The binder covers a tyrosine-rich β-sheet face, edged by acidic loops, on a DUF5110 domain-containing protein from Prevotella.

Target sequence: MDAYANLHIVVGKTIAVKGKASKAYFTIEPDEDDVYDKSYKVYNAHFNGVSVQYSTYAYADVLYLTINKEDYHINDYDGACDSHIKNLRHQYKKTKTGEILTLTCTKDIPLFSDNSNRRVILKKGSVLTFNVKK

Starting 94-residue helical minibinder: MSEEFEKELKEFKRILRERLKEKGVSKEDRKAILVQARLGYERLSNRIDDEEELIEKAKQFQAIMLKAVASNPLNNKEDVKAFLKEIDEKSRKL

Modelled complex:
Amino acid sequence: MDAYANLHIVVGKTIAVKGKASKAYFTIEPDEDDVYDKSYKVYNAHFNGVSVQYSTYAYADVLYLTINKEDYHINDYDGACDSHIKNLRHQYKKTKTGEILTLTCTKDIPLFSDNSNRRVILKKGSVLTFNVKK
Amino acid sequence: MSEEFEKELKEFKRILRERLKEKGVSKEDRKAILVQARLGYERLSNRIDDEEELIEKAKQFQAIMLKAVASNPLNNKEDVKAFLKEIDEKSRKL
């Protein structure tokens, strides 16, 4: 799996993440009956200075950004109402060689750290693409 | 993740799966919970470079998950959603 980004993240100052991830993979149970059950679709990408984990499963959408060794999160465990994660538009495209997931920030999305009680802003127009090959 | 850290996660998942089966948790719900176990380990390894600290935090995460399995009903999708939310909230404080 490959991942590509054009992210703008405000952490006091703006951090830009552009280009191909150094590592991209699914989080999957190894050696289980159906390791490719896409209903959970947990996507991981490592960039220079930023790691991303995006989870879409039947119970909730969850996004984590790890920046400077600190986790920032947003989710909709309480439902889709009023959750800023709805500003992260996800689009799936099936291809002959696999599947492309594109995440687009339609508005600024705040993400929160419980460890520091701080937040970061994933800026409107930020894009993250996961290219899942068969 | 290191080979040793991956082995620890594999053993934790084996124990967790056994506890969930004993509780009668459905196969689909067990898969979601086991995925959450791996996600928790991955998030720690994204944040923590020091191996000794990483192992310590992973043990705390294990305790959070096992205690939550014991204390939550896990009988339906809503129960599992509440369980996953609890794990997420508590693990973020590690």
């Amino acid at each position: 799996m490959d991942a590509y980004a054009n992210l703008h993240i405000v952490v006091g100052k703006t951090i830009a993440v552009k280009g191909k991830a150094s590592k991209a993979y699914f989080t999957i149970e190894p050696d289980e009956d159906d390791v490719y059950d896409k209903s959970y679709k947990v996507y991981n990408a490592h960039f220079n200075g930023v790691s991303v984990q995006y989870s879409t499963y039947a119970y909730a959408d969850v996004l984590y950004l790890t920046i400077n060794k600190e986790d920032y999160h947003i989710n909709d465990y309480d439902g889709a109402c009023d959750s800023h994660i709805k500003n992260l538009r996800h689009q799936y495209k099936k291809t002959k060689t696999g599947e492309i997931l594109t995440l687009t920030c339609t508005k600024d999305i705040p993400l929160f750290s419980d460890n520091s009680n701080r937040r970061v802003i994933l800026k409107k127009g930020s894009v993250l693409t996961f290219n899942v090959k068969k | 993740m290191s080979e040793e850290f991956e082995k620890e996660l594999k053993e934790f998942k084996r124990i967790l799966r056994e506890r969930l089966k004993e509780k009668g948790v459905s196969k689909e719900d067990r898969k979601a919970i086991l995925v959450q176990a791996r996600l928790g380990y991955e998030r720690l390894s994204n944040r923590i470079d020091d191996e000794e600290e990483l192992i310590e935090k992973a043990k705390q995460f294990q305790a959070i998950m096992l205690k939550a399995v014991a204390s939550n009903p896990l009988n339906n999708k809503e129960d599992v959603k509440a369980f996953l939310k609890e794990i997420d909230e508590k693990s973020r404080k590690l």

All structures and binding effects are computed rather than measured, and may be mistaken. Each variant is compared with its parent, the best design so far. Residues belong to the binder unless marked as the target's.

## Variant 1: V35F, E89K

Val35, on helix 2, makes a backbone hydrogen bond to target Glu29; Glu89, on helix 4, grazes target Asp114. The predicted binding outlook is positive, and both substitutions are kept.

Phe35 lies against target Glu29, Tyr40, Lys41, Val42, Ser55 and Tyr57, while Lys89 stays peripheral. The ring plausibly fills space that valine cannot reach, although neither substitution is tested alone.

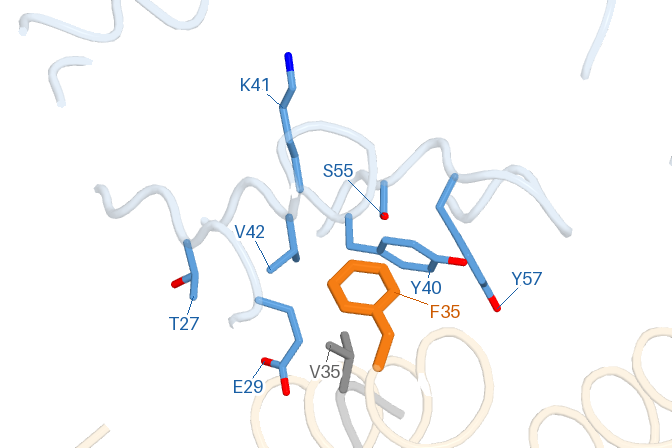
V35F near target Tyr40, Val42 and Tyr57, with the old side chain gray, the new orange and target residues blue. Here and below, any dashes link polar atoms that lie close in one sampled model; some don't hold up in repeat predictions, and the text doesn't count them.

## Variant 2: R43F, R92N

Arg43 (helix 2) hydrogen-bonds to target Gln53, Arg92 (helix 4) engages target His73 and Asp114, and both lean on target Tyr64. Computed binding is far weaker, so the parent stays.

The variant cannot be placed reliably. Losing two long hydrogen-bond donors and a salt bridge may be responsible.

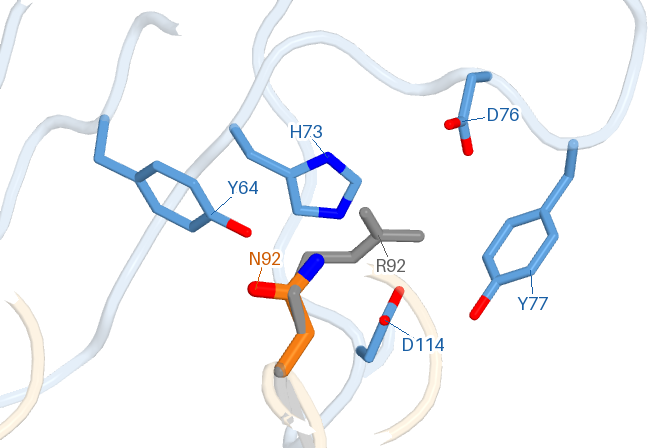
R92N, overlaid on the parent's pose, near target Tyr64, His73 and Asp114.

## Variant 3: R38L, E42Q

On helix 2, Arg38 touches target Thr27 and pairs with target Glu29; Glu42 touches target Tyr25 and hydrogen-bonds to target Asn44. Modelled binding moves upward, and both substitutions carry forward.

Leu38 keeps the packing without the salt bridge, and Gln42 retains its partners while adding packing against target Asn44. Shape may matter more than charge along this stretch.

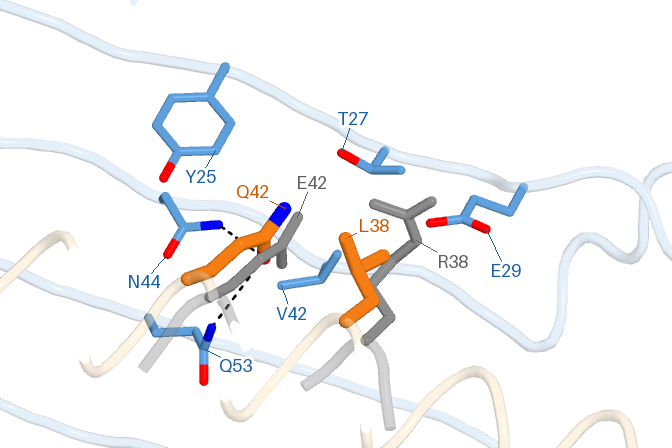
R38L and E42Q beside target Tyr25, Thr27, Glu29 and Asn44.

## Variant 4: N46M, L54A

Asn46, on helix 2, hydrogen-bonds to target Asn44 and His46; Leu54, on helix 3, has no persistent target contact. The pair is predicted to weaken binding greatly and is dropped.

Met46 rests against target Asn44, His46 and Gln53 without those hydrogen bonds. That loss may be costly, and Ala54 may also loosen the binder's own fold.

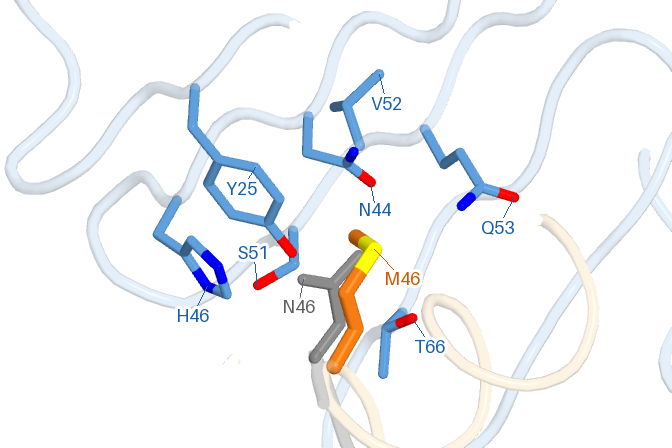
N46M near target Asn44, His46 and Gln53.

## Variant 5: L39A, N46M

Leu39, on helix 2, contacts target Val42, Ser55 and Tyr57, while Asn46 bonds to target Asn44 and His46. Of the two designs, the parent is the better predicted binder and is retained.

Ala39 keeps only a backbone hydrogen bond to target Gln53, and Met46 again trades hydrogen bonds for packing. Either change could contribute.

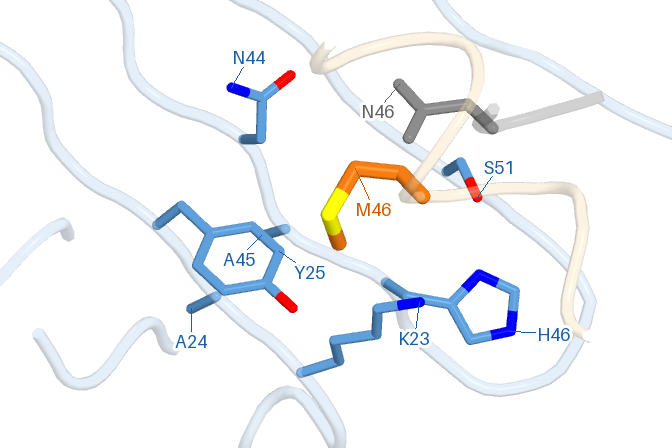
N46M near target Tyr25, Asn44, Ala45 and His46.

## Variant 6: Q36D, N46M

Gln36, on helix 2, hydrogen-bonds to target Tyr57, and Asn46 to target Asn44 and His46. The predicted outlook is strongly negative, and neither substitution is kept.

No dependable complex emerges. Met46 accompanies a decline with three different partners, suggesting that the amide matters; Asp36 also adds negative charge facing an acid-rimmed site.

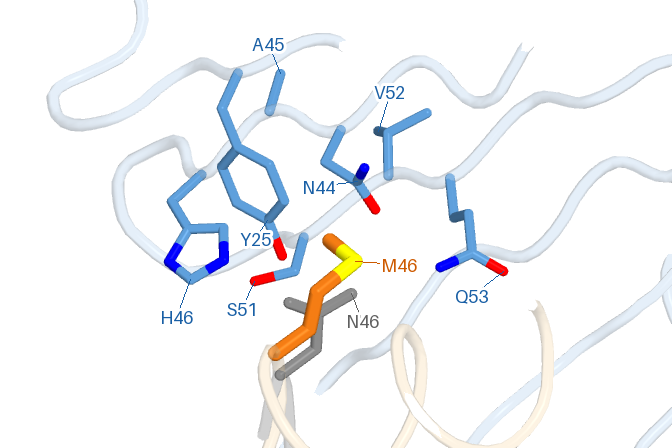
N46M beside target Tyr25, Asn44 and His46.

## Variant 7: A37V, L39A

Ala37, on helix 2, has no lasting target contact, whereas Leu39 meets target Val42, Ser55 and Tyr57. Computed binding is tighter, and this variant becomes the parent.

Val37 remains off the interface, Ala39 keeps its backbone bond to target Gln53, and Phe35 gains contact with target Ser55. These contacts do not clearly explain the gain. Because L39A also appears in variant 5, it cannot simply be given the credit.

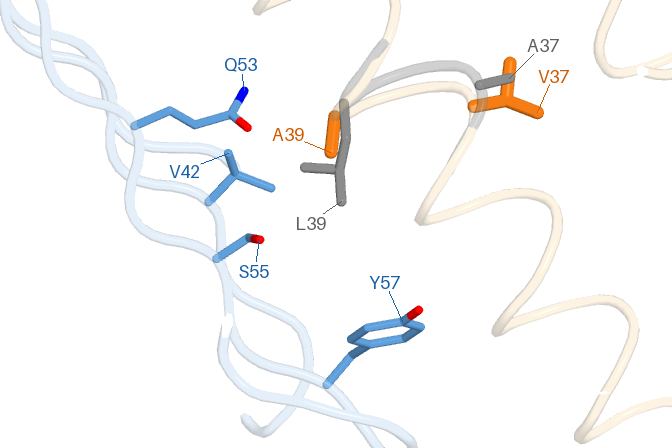
A37V and L39A, with target Val42, Gln53, Ser55 and Tyr57.

## Variant 8: D49N, D88K

Asp49, in a loop, forms a salt bridge with target Lys69; Asp88, on helix 4, hydrogen-bonds to target Tyr64 and touches target Tyr77. Modelled binding falls steeply, and the parent stands.

The binding geometry is uncertain. Asn49 cannot form the ion pair, and lysine cannot replace aspartate as a hydrogen-bond acceptor, which may explain the fall.

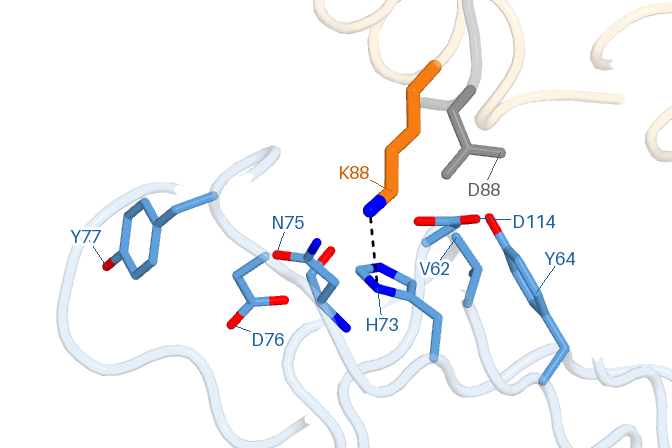
D88K near target Tyr64 and Tyr77.

## Variant 9: F35H, L84H

Phe35 sits across target Tyr40 to Val42 and Ser55 to Tyr57; Leu84, on helix 4, nestles among target Tyr57, Tyr59 and Tyr77. The substitutions are expected to weaken binding sharply and are discarded.

His35 hydrogen-bonds to the backbone of target Thr56, and His84 to target Tyr59, but both pack less widely. The new bonds apparently do not repay the lost hydrophobic contact.

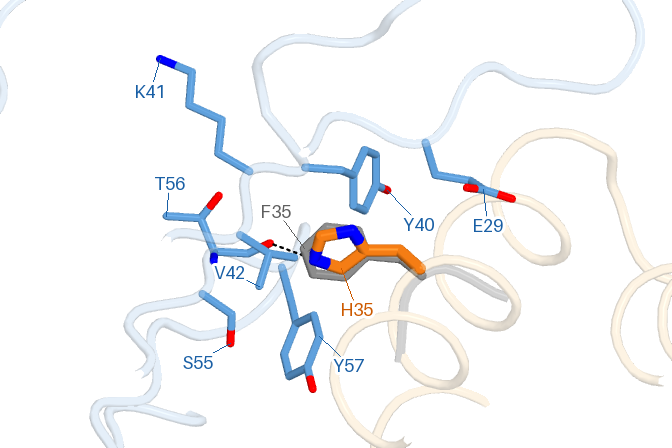
F35H among target Tyr40, Lys41, Thr56 and Tyr57.

## Variant 10: Q42N, L84E

Gln42 hydrogen-bonds to target Thr27 and Asn44, and Leu84 occupies the target's tyrosine cluster. The parent is by far the better predicted binder and remains.

The shorter Asn42 still touches target Tyr25 but loses its hydrogen bonds. Glu84 bonds to target Ala58, Tyr59 and Tyr77, yet burying its charge probably carries a desolvation cost.

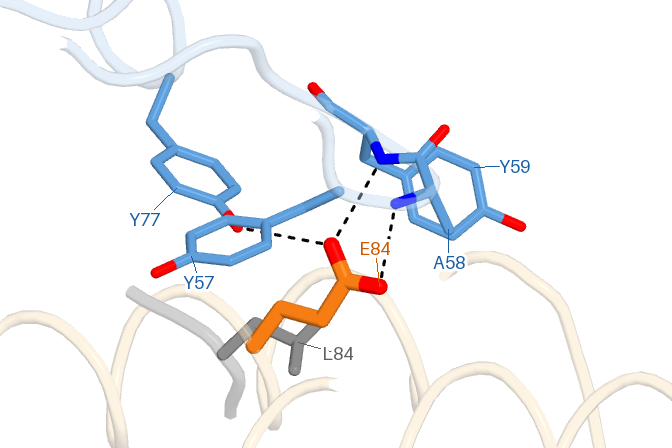
L84E among target Tyr57, Ala58, Tyr59 and Tyr77.

## Variant 11: F35L, K81L

Phe35 spans the patch between target Tyr40 and Tyr57; Lys81, on helix 4, lies along target Tyr59 and Tyr77. The computed outlook is strongly negative, and the pair is set aside.

Leu35 picks up target Glu29 but loses target Lys41, Ser55 and Thr56, while Leu81 loses target Tyr59. Hydrophobicity without sufficient reach seems inadequate.

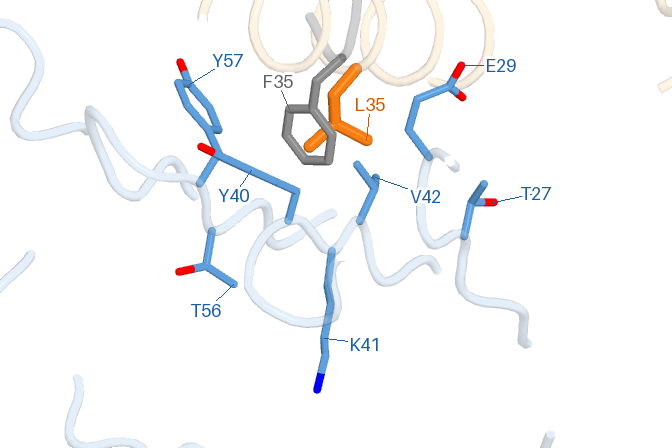
F35L among target Glu29, Tyr40, Val42 and Tyr57.

## Variant 12: K13R, R30M

Lys13 (helix 1) and Arg30 (helix 2) form salt bridges with target Glu29 and Glu32, respectively. Computed binding is essentially unaltered, so the parent is kept.

Arg13 preserves its bridge, while Met30 makes no stable contact. Target Glu32 also loses Arg17 but gains Lys27, suggesting that these peripheral ion pairs can substitute for one another.

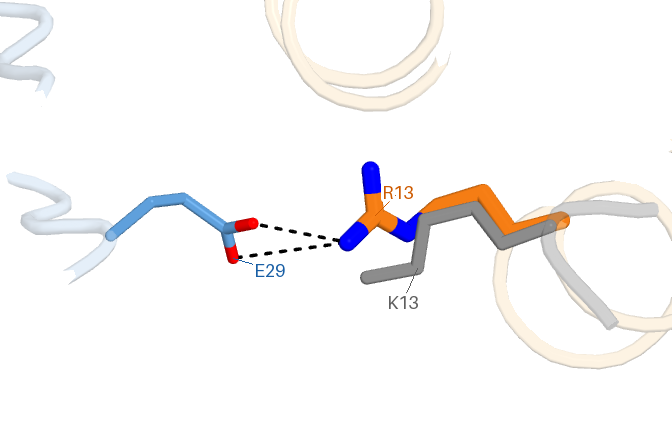
K13R beside target Glu29.

## Variant 13: Q42L, N46K

Together, Gln42 and Asn46 hydrogen-bond to target Tyr25, Thr27, Asn44 and His46. Modelled binding moves far downward, and neither substitution is adopted.

The new contacts cannot be assigned confidently. Leucine's side chain makes no hydrogen bonds and lysine's only donates, so the polar network probably breaks.

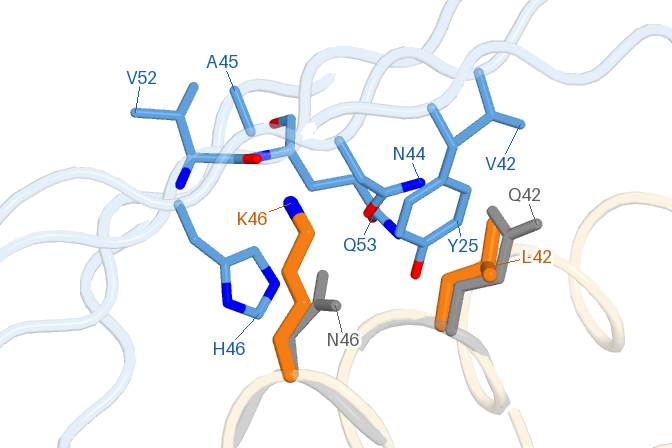
Q42L and N46K, overlaid on the parent's pose, near target Tyr25, Asn44 and His46.

## Variant 14: K21E, R43H

Lys21, on helix 1, brushes target Glu32; Arg43 bonds to target Gln53 and rests on target Tyr64. The pair is predicted to weaken binding markedly and is dropped.

His43 keeps target Tyr64 but exchanges target Gln53 for a hydrogen bond to target Asp71. Glu21 brings a like charge near target Glu32, so repulsion and lost reach may both contribute.

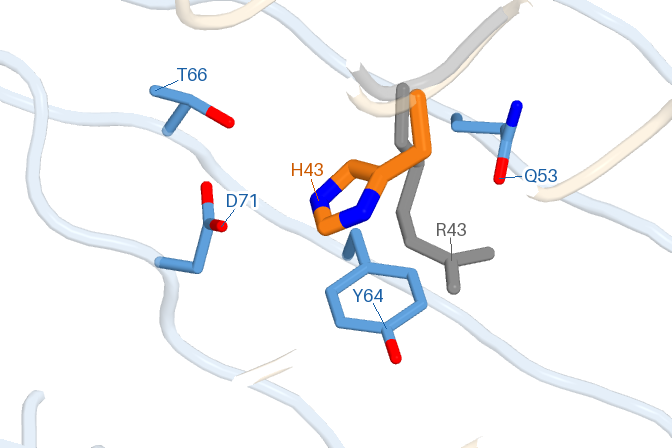
R43H near target Gln53, Tyr64 and Asp71.

## Variant 15: K31E, D88Y

Lys31, on helix 2, pairs with target Asp37 and touches target Tyr40; Asp88 bonds to target Tyr64. Predicted binding heavily favors the parent, which stays.

No reliable arrangement is found. Glu31 would turn attraction into repulsion, and Tyr88 may crowd the target's tyrosines.

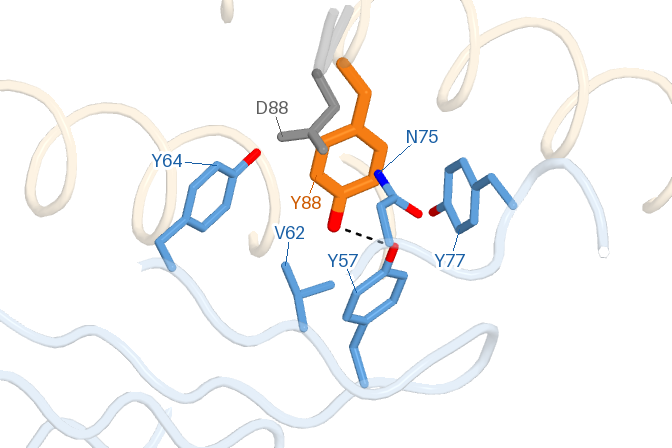
D88Y near target Tyr57, Tyr64 and Tyr77.

## Variant 16: R43N, K81G

Arg43 contacts target Gln53 and Tyr64, and Lys81 contacts target Tyr59 and Tyr77. Computed binding is much weaker, and the parent is retained.

The variant's placement is doubtful. Asn43 is probably too short to replace arginine, while glycine removes a packing side chain and may destabilize helix 4.

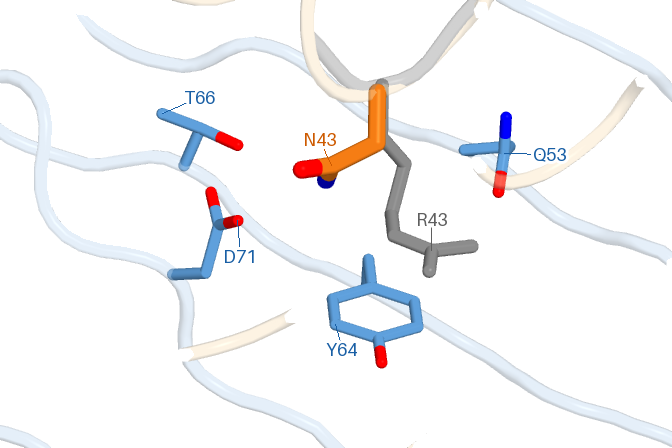
R43N, overlaid on the parent's pose, near target Gln53 and Tyr64.

## Final design and target preferences

Variant 7 is the best overall, carrying V35F, A37V, R38L, L39A, E42Q and E89K. It has a confidently modelled interface and is predicted to bind far better than the starting design.

Final sequence: MSEEFEKELKEFKRILRERLKEKGVSKEDRKAILFQVLAGYQRLSNRIDDEEELIEKAKQFQAIMLKAVASNPLNNKEDVKAFLKEIDKKSRKL

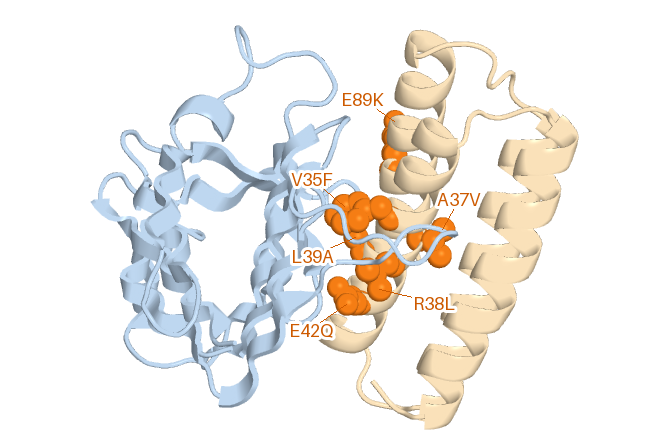
The final complex, with the target pale blue, the binder pale orange and side chains differing from the start as orange spheres.

The predictions favor two hydrophobic anchors: a broad aromatic ring at binder position 35, between target Tyr40 and Tyr57, and leucine at 84 among target Tyr57, Tyr59 and Tyr77, flanked by Lys81. Along helix 2 they accommodate Leu38 and a small Ala39, and prefer the amides Gln42 and Asn46 around target Asn44. Arg43, Asp88 and Arg92 supply packing and hydrogen bonds around target Tyr64, while basic residues face the acidic loops and Asp49 meets target Lys69.

Because substitutions come in pairs, individual roles remain inferences. The predictions disfavor polar replacements of the anchors, methionine or lysine at 46, shorter side chains at 43, loss of the acid at 88, and negative charges near target Glu32 or Asp37.